# Designing a minibinder for an archaeal SHSP domain-containing protein

The target is an SHSP domain-containing protein from Archaea.

Target sequence: MEPLTHVEEIEDSIIIYVDLPFVRKEDISIYLRGRLLEISAVTKVSVEKFNFGVFHRREEMKKFRKVFSLPYEVEPHSAKAKYQNGILKITLKKKVKREEIKVR

Starting binder: MNKRFSFRIFIFIILDKAKSEENKKELEKHLKESFEKLKKKYPGFKIEDPNENVDEKDLEEVLREAKELLKKLQQ

A model of the two together, with the target as the first chain:
């Protein structure tokens, strides 16, 4: 199942929002390799069924998976993730290639 | 907005852009009022699943009004 997402790009960062309802943050996996960002999560949903007037409750699992192909490389250790109110927010800093030229 | 629209994501983004707790609380108060109006017009409305039987134009208007309030608060 592929979740709804939104991407914002700002000056030095890319921000990715993922709509992951009814997921525990402990069950969210985020992997970054090169330009590929993979988000996966699993949720348990209580489902109630009536069978001959008897109330049955059972858990069903939904799996979410999304892979982003980022437009540029990011600093892998800059990644921040926050999960609140069913929304996962991932912030990644763009990789900066800057060399110091020493004056002698 | 298009087929990738999520009302909850945009509500989250607007609240996340508040620069102070006071501005965030004011936005939350406004949004609560907007959600109550939506519930009156659409009795089945739930923030968890706002697209069910709700006209997307009404959702877009709530977002527009909230963005305008945020802009005004942070001038």
């Amino acid at each position: 199942m592929e979740p709804l997402t939104h991407v914002e790009e700002i000056e030095d960062s890319i921000i990715i929002y993922v709509d992951l309802p009814f997921v525990r943050k402990e069950d969210i996996s985020i992997y970054l390799r090169g330009r590929l960002l993979e988000i996966s999560a699993v949720t348990k949903v209580s489902v109630e069924k009536f069978n001959f007037g008897v109330f049955h409750r059972r858990e069903e699992m939904k799996k979410f998976r999304k892979v982003f192909s980022l437009p540029y490389e990011v600093e892998p250790h800059s990644a921040k993730a926050k999960y609140q109110n069913g929304i996962l927010k991932i912030t990644l800093k763009k990789k900066v290639k800057r060399e110091e030229i020493k004056v002698r | 907005m298009n087929k990738r629209f999520s009302f909850r994501i945009f509500i989250f983004i607007i609240l996340d852009k508040a620069k102070s707790e006071e501005n965030k609380k004011e936005l939350e108060k406004h949004l609560k009022e907007s959600f109550e109006k939506l519930k009156k017009k659409y009795p089945g409305f739930k923030i968890e699943d706002p697209n069910e039987n709700v006209d997307e134009k009404d959702l877009e208007e709530v977002l527009r009004e909230a963005k305008e309030l945020l802009k005004k608060l942070q001038q």

All structures here are predictions, and every effect on binding is computed from them rather than measured.

## The binder's first helix and its surroundings

The starting binder is the first baseline. In its helix 1, R4 grazes target L4, while F12 lies against target Y17, Q84, I87 and K89. Would you expect R4->Q/F12->M to destabilise the complex?

Result: Yes, the complex is predicted to be less stable. Q4 still grazes L4, but M12 keeps only Y17 and I87. Binder D16 trades its salt bridge to target K82 for a hydrogen bond to Y17. Methionine may cover this patch less well than a ring.

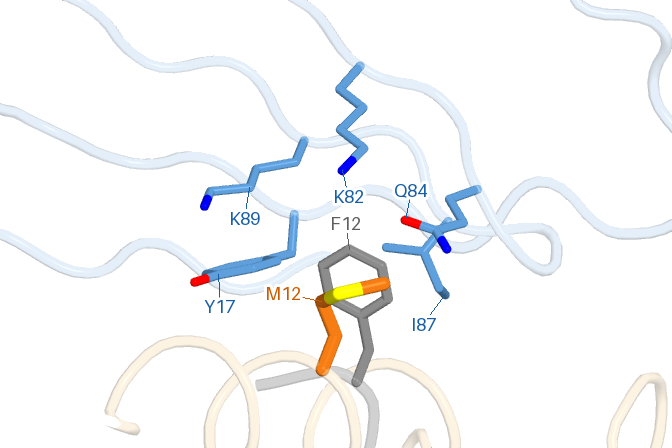
F12->M beside target Y17, K82, Q84, I87 and K89, with the old side chain gray, the new one orange and target residues blue. Each close-up shows one of several predicted models, with close polar atoms joined by dashes; the discussion ignores those that don't recur across predictions.

Binder L27, in helix 2, and I47, in a loop, make no lasting contact with the target. Does L27->I/I47->P help or hurt?

Result: Neither, in the prediction. Both new residues also stay clear of the target, which probably explains the tie.

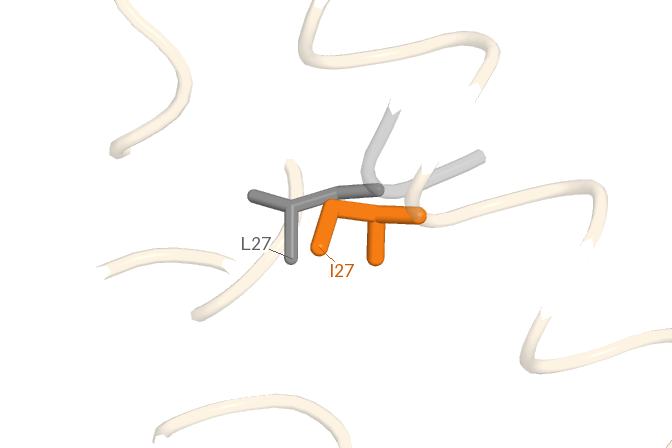
L27->I, with no target residue near enough to draw.

Binder R4 and F5 only brush target L4. Would one anticipate weaker binding from R4->E/F5->H?

Result: No, comparable binding is predicted, and the baseline stays. E4 loses touch with the target and H5 still brushes L4. Neither position seems to contribute much in this pose.

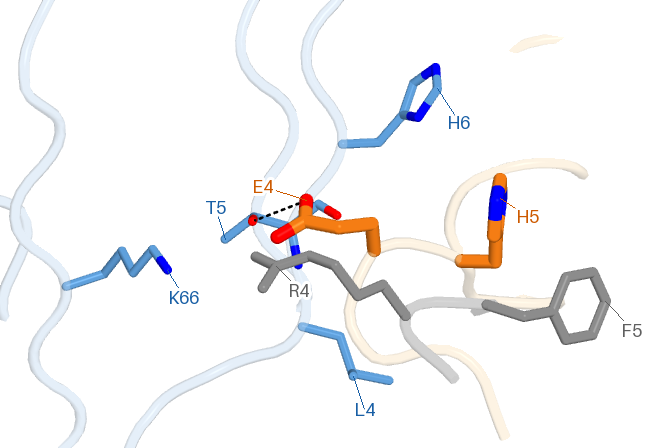
R4->E/F5->H near target L4, T5, H6 and K66.

## Helix 1 against the target's strands

Binder F10 rests on target H6, and binder I13 on target Y17. Could F10->E/I13->H boost affinity?

Result: Yes, predicted binding improves greatly, and this candidate becomes the baseline. E10 makes no lasting contact, while H13 hydrogen-bonds to target E8 and Y17. The pose shifts: binder S6 loses target L4 and D19, but M1 reaches H6, and N2 and F5 settle on L4. Histidine plausibly suits its polar neighbours, though the two changes share the credit.

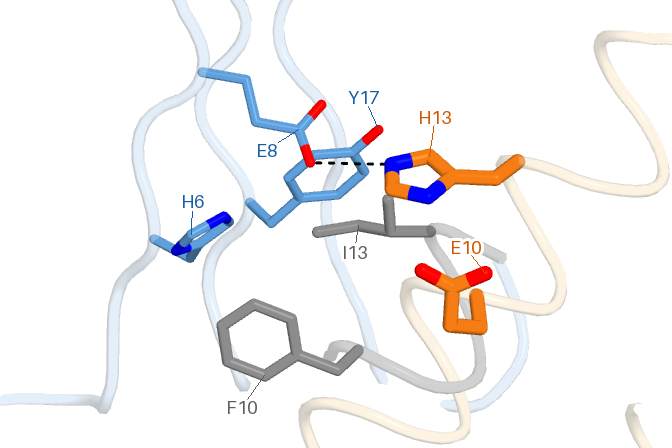
F10->E/I13->H beside target H6, E8 and Y17.

Binder F5 now nestles among target L4, T5, H6, Y17, V18, D19 and I87, and binder I47 touches target N85. Is F5->I/I47->Y predicted to improve on the baseline?

Result: No, it is a large step backward, and the binder cannot be placed reliably. Isoleucine branches close to the backbone and may fit the site poorly, or tyrosine may crowd the loop.

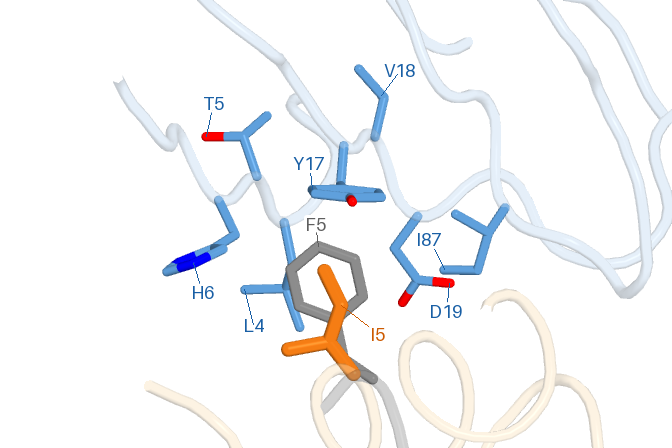
F5->I among target L4, T5, H6, Y17, V18, D19 and I87.

Next to the enclosed F5, binder R8 forms a salt bridge with target D19, hydrogen-bonds to the backbone of N85 and leans on N85 and I87. Would you expect F5->Y/R8->K to destabilise the complex?

Result: Yes, the prediction is far worse, with no trustworthy pose. Tyrosine's hydroxyl may lack room, and lysine keeps the charge without arginine's broad hydrogen-bonding group. Either could be responsible.

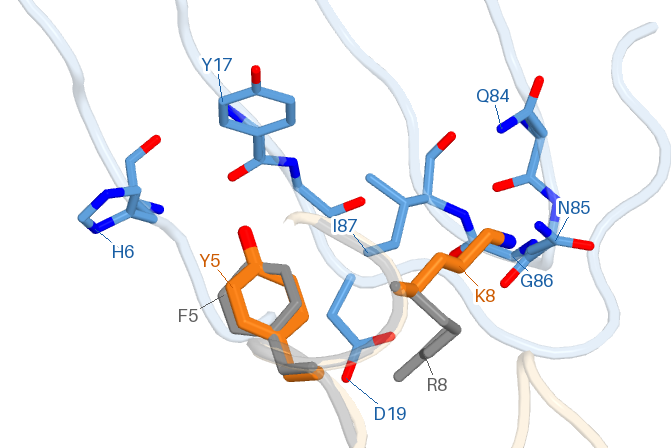
F5->Y/R8->K laid onto the baseline pose, near target H6, Y17, D19, N85 and I87.

Binder H13 hydrogen-bonds to target E8 and Y17, while K37 in helix 2 has no regular partner on the target. Does H13->I/K37->R help or hurt?

Result: It hurts predicted binding badly. I13 merely grazes Y17, R37 stays off the target, and binder R8 and E48 lose contacts with the target's loops. Since this reverses one of the two changes behind the baseline, it suggests that histidine's hydrogen bonds matter.

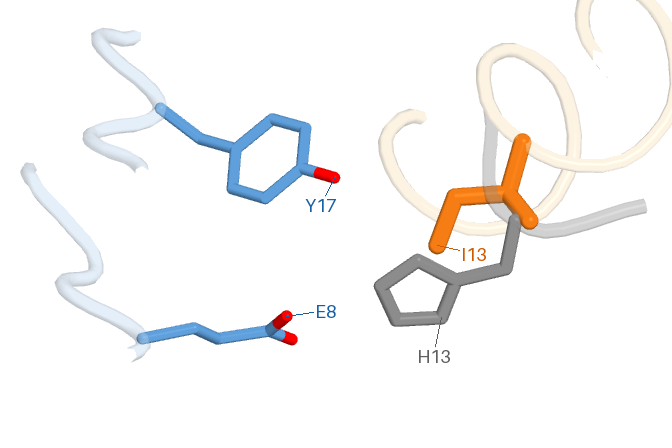
H13->I beside target E8 and Y17.

Binder I9 sits against target H6 and Y17, and L15 just reaches target Q84. Would one anticipate weaker binding from I9->N/L15->E?

Result: Yes, much weaker binding is predicted. E15 gains a hydrogen bond to Q84, but N9 keeps only Y17. A small polar side chain probably covers the two target rings less well than isoleucine.

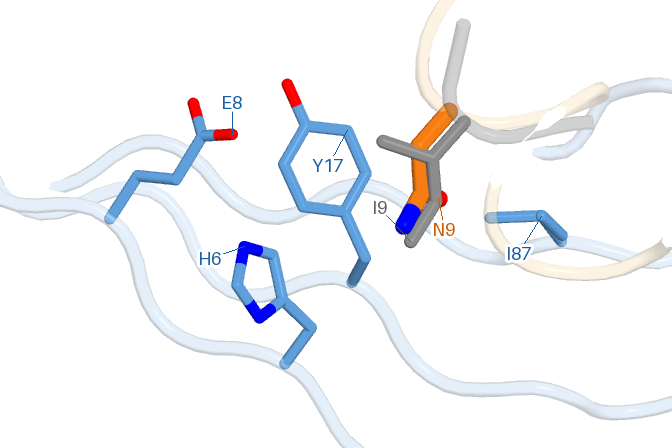
I9->N near target H6, E8, Y17 and I87.

Binder I11 skims target Q84 and N85, while F12 spans target Y17, K82, Q84, I87 and K89. Could I11->V/F12->L boost affinity?

Result: No, predicted binding falls sharply. V11 skims only N85, L12 loses both lysines, and the pose shifts, pulling binder K46 from target F22 and I47 from N85. Like methionine, leucine seems unable to replace the ring's broad surface.

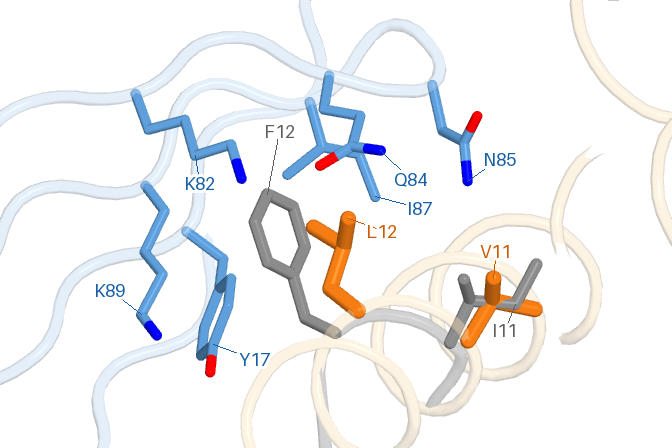
I11->V/F12->L beside target Y17, K82, Q84, N85, I87 and K89.

## The binder's loop and the neighbouring helix face

Binder K24 in helix 2 lies near the like-charged target K82. In the binder's loop, E48 fits against target P21, F22, N85 and G86 and hydrogen-bonds to the backbone of F22. Is K24->R/E48->T predicted to be an improvement?

Result: No, it is a step backward. R24 leaves the like charges together, T48 keeps only N85 and G86, and binder K46 also loses F22. Threonine is probably too short to span both target loops.

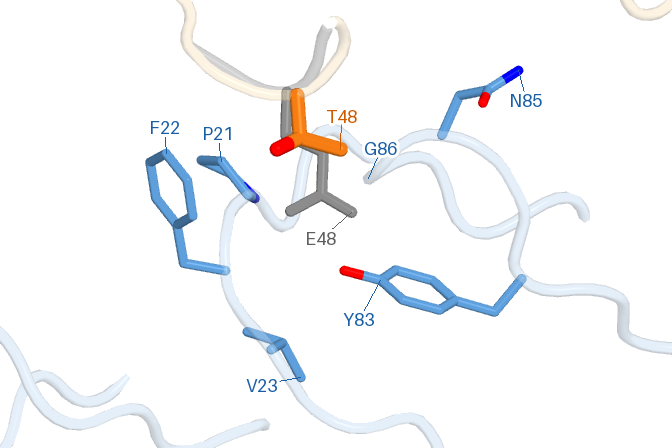
E48->T near target P21, F22, N85 and G86.

Binder E48 bridges those two loops, and F12 covers the patch around target Y17 and I87. Would you expect F12->K/E48->N to destabilise the complex?

Result: Yes, the prediction is far poorer and gives no dependable pose. K12 would bring a positive charge close to target K82 and K89, and N48 has less reach than glutamate. Both are plausible causes.

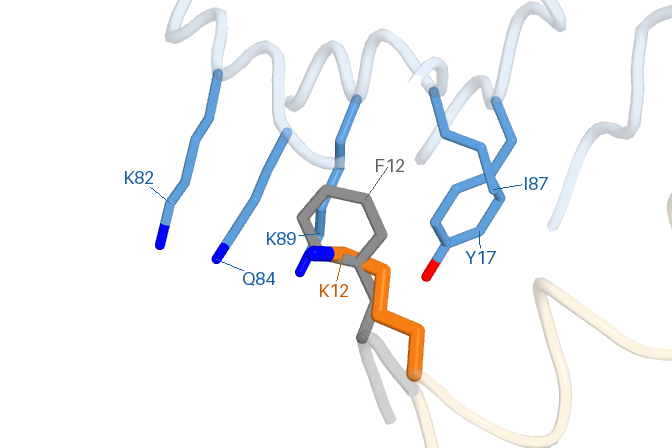
F12->K beside target Y17, K82, Q84, I87 and K89.

Binder I9 contacts target H6 and Y17, and H13 bonds to target E8 and Y17. Does I9->R/H13->K help or hurt?

Result: It hurts considerably in the prediction. R9 keeps both partners, K13 forms a salt bridge with E8 and lies on Y17, and binder D16 gains a salt bridge to target K82. However, binder M1 loses H6 and R8 loses N85. The contacts do not fully explain so large a drop.

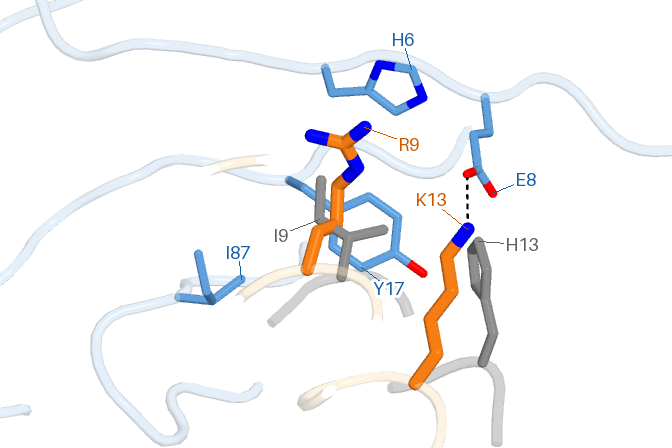
I9->R/H13->K near target H6, E8, Y17 and I87.

In the binder's loop, I47 rests on target N85 and D49 lightly touches target F22. Would one anticipate weaker binding from I47->Q/D49->F?

Result: Yes, far weaker binding is predicted. Neither new residue holds on to the target. Although binder R8 gains target G86, F12 loses Y17 and H13 loses its bond to E8. The loop may help to seat helix 1.

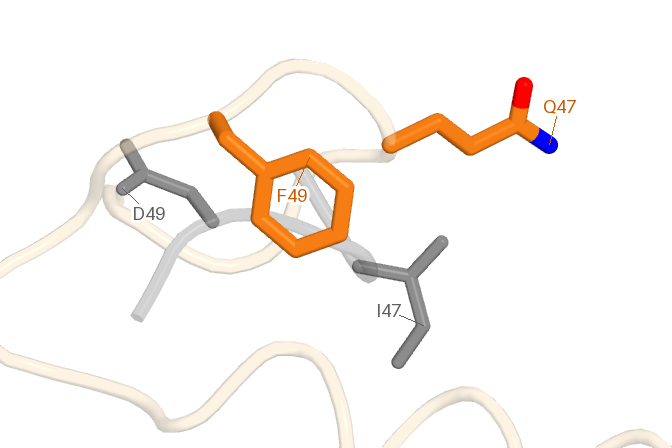
I47->Q/D49->F with the old binder laid onto the new pose, and no target residue near enough to draw.

## Helix 1 along the strand from K82 to K89

Binder F12 covers target Y17, K82, Q84, I87 and K89, while E60 in helix 3 makes no lasting contact. Could F12->Y/E60->D boost affinity?

Result: Yes, better binding is predicted, and this becomes the baseline. Y12 keeps all five partners and adds hydrogen bonds to the backbone of K82, Q84 and I87, although binder F5 loses target V18. With D60 still off the target, the likely reason is that tyrosine preserves the ring and adds a hydroxyl.

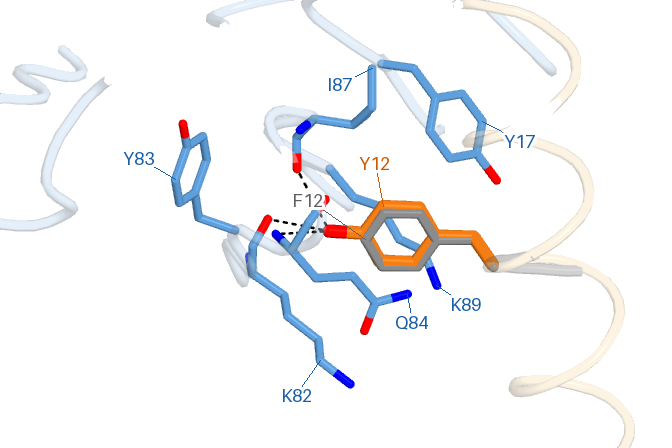
F12->Y beside target Y17, K82, Y83, Q84, I87 and K89.

Binder F5 is surrounded by target L4, T5, H6, Y17, D19 and I87, and D49 now lies against target F22. Is F5->M/D49->S predicted to be an improvement?

Result: Yes, and the baseline takes on both changes. M5 keeps those partners and regains V18, while S49 stays on F22; binder E48 loses a hydrogen bond to the backbone of target G86. Flexible, unbranched methionine may fit this site more closely, though serine could also contribute.

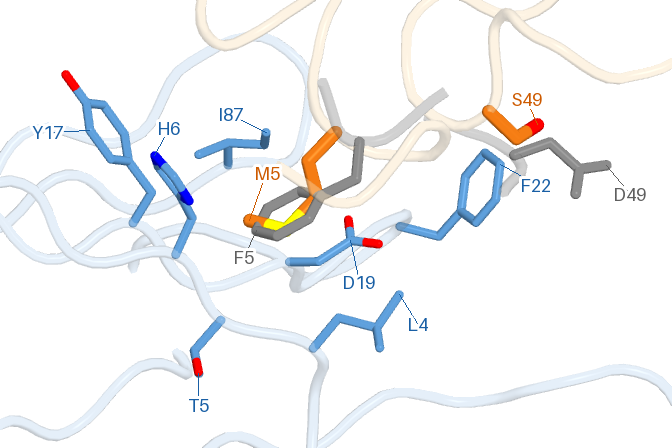
F5->M/D49->S near target L4, T5, H6, Y17, D19, F22 and I87.

Binder I11 brushes target Q84 and N85, and H13 hydrogen-bonds to target E8. Would you expect I11->G/H13->Y to destabilise the complex?

Result: Yes, the prediction is far worse and leaves the binder's position uncertain. Glycine tends to weaken helices, and tyrosine may be too long to reproduce histidine's bond.

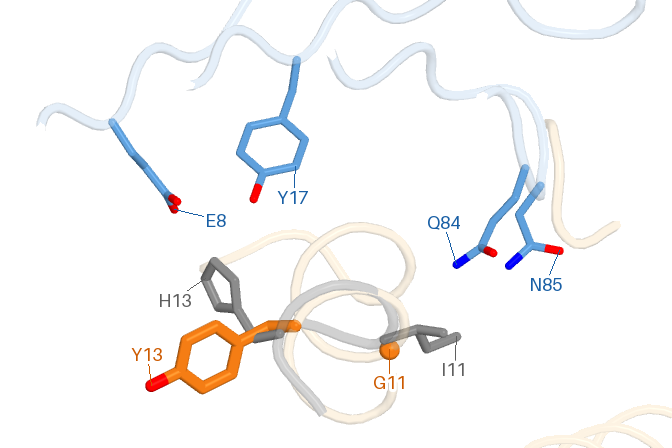
I11->G/H13->Y laid onto the baseline pose, near target E8, Y17, Q84 and N85.

## What this target wants from a binder

The best design carries F5->M/F10->E/F12->Y/I13->H/D49->S/E60->D. It is predicted to bind far better than the start, with a confidently modelled interface.

Final binder: MNKRMSFRIEIYHILDKAKSEENKKELEKHLKESFEKLKKKYPGFKIESPNENVDEKDLDEVLREAKELLKKLQQ

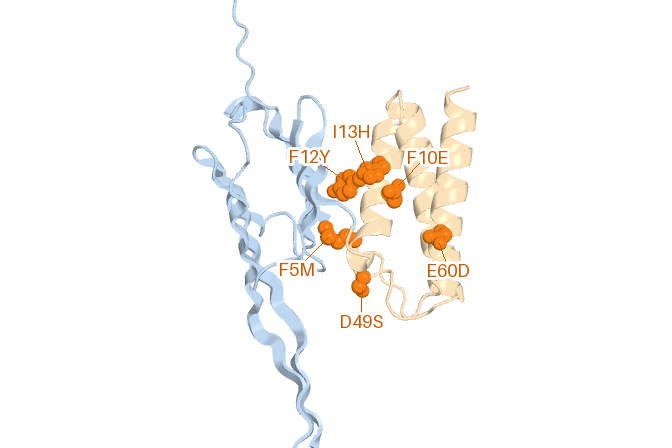
The final complex, with the target pale blue, the binder pale orange and side chains that differ from the start as orange spheres.

The predictions favor a helix laid against the target's strands, supported by a loop at target F22 and N85. Because the changes came in pairs, each preference is an inference.

On the helix, binder position 5 favors methionine, or else phenylalanine, in the site lined by target L4, H6, Y17 and I87. Position 8 favors arginine, linking target D19 to the backbone of N85, and position 9 isoleucine against H6 and Y17. Position 12 favors an aromatic ring, preferably tyrosine, which also bonds to the target's backbone. Position 13 favors histidine facing target E8. D16, never varied, adds a salt bridge to target K89.

In the binder's loop, the predictions favor E48, which reaches both target loops, flanked by I47 on N85 and a small polar residue at 49 on F22.

They disfavor isoleucine or tyrosine at 5, lysine at 8, asparagine or arginine at 9, non-aromatic side chains at 12, replacing H13 and shortening E48. A new hydrogen bond or salt bridge is not enough by itself: candidates that gain one while losing established contacts can still be predicted to bind much less well.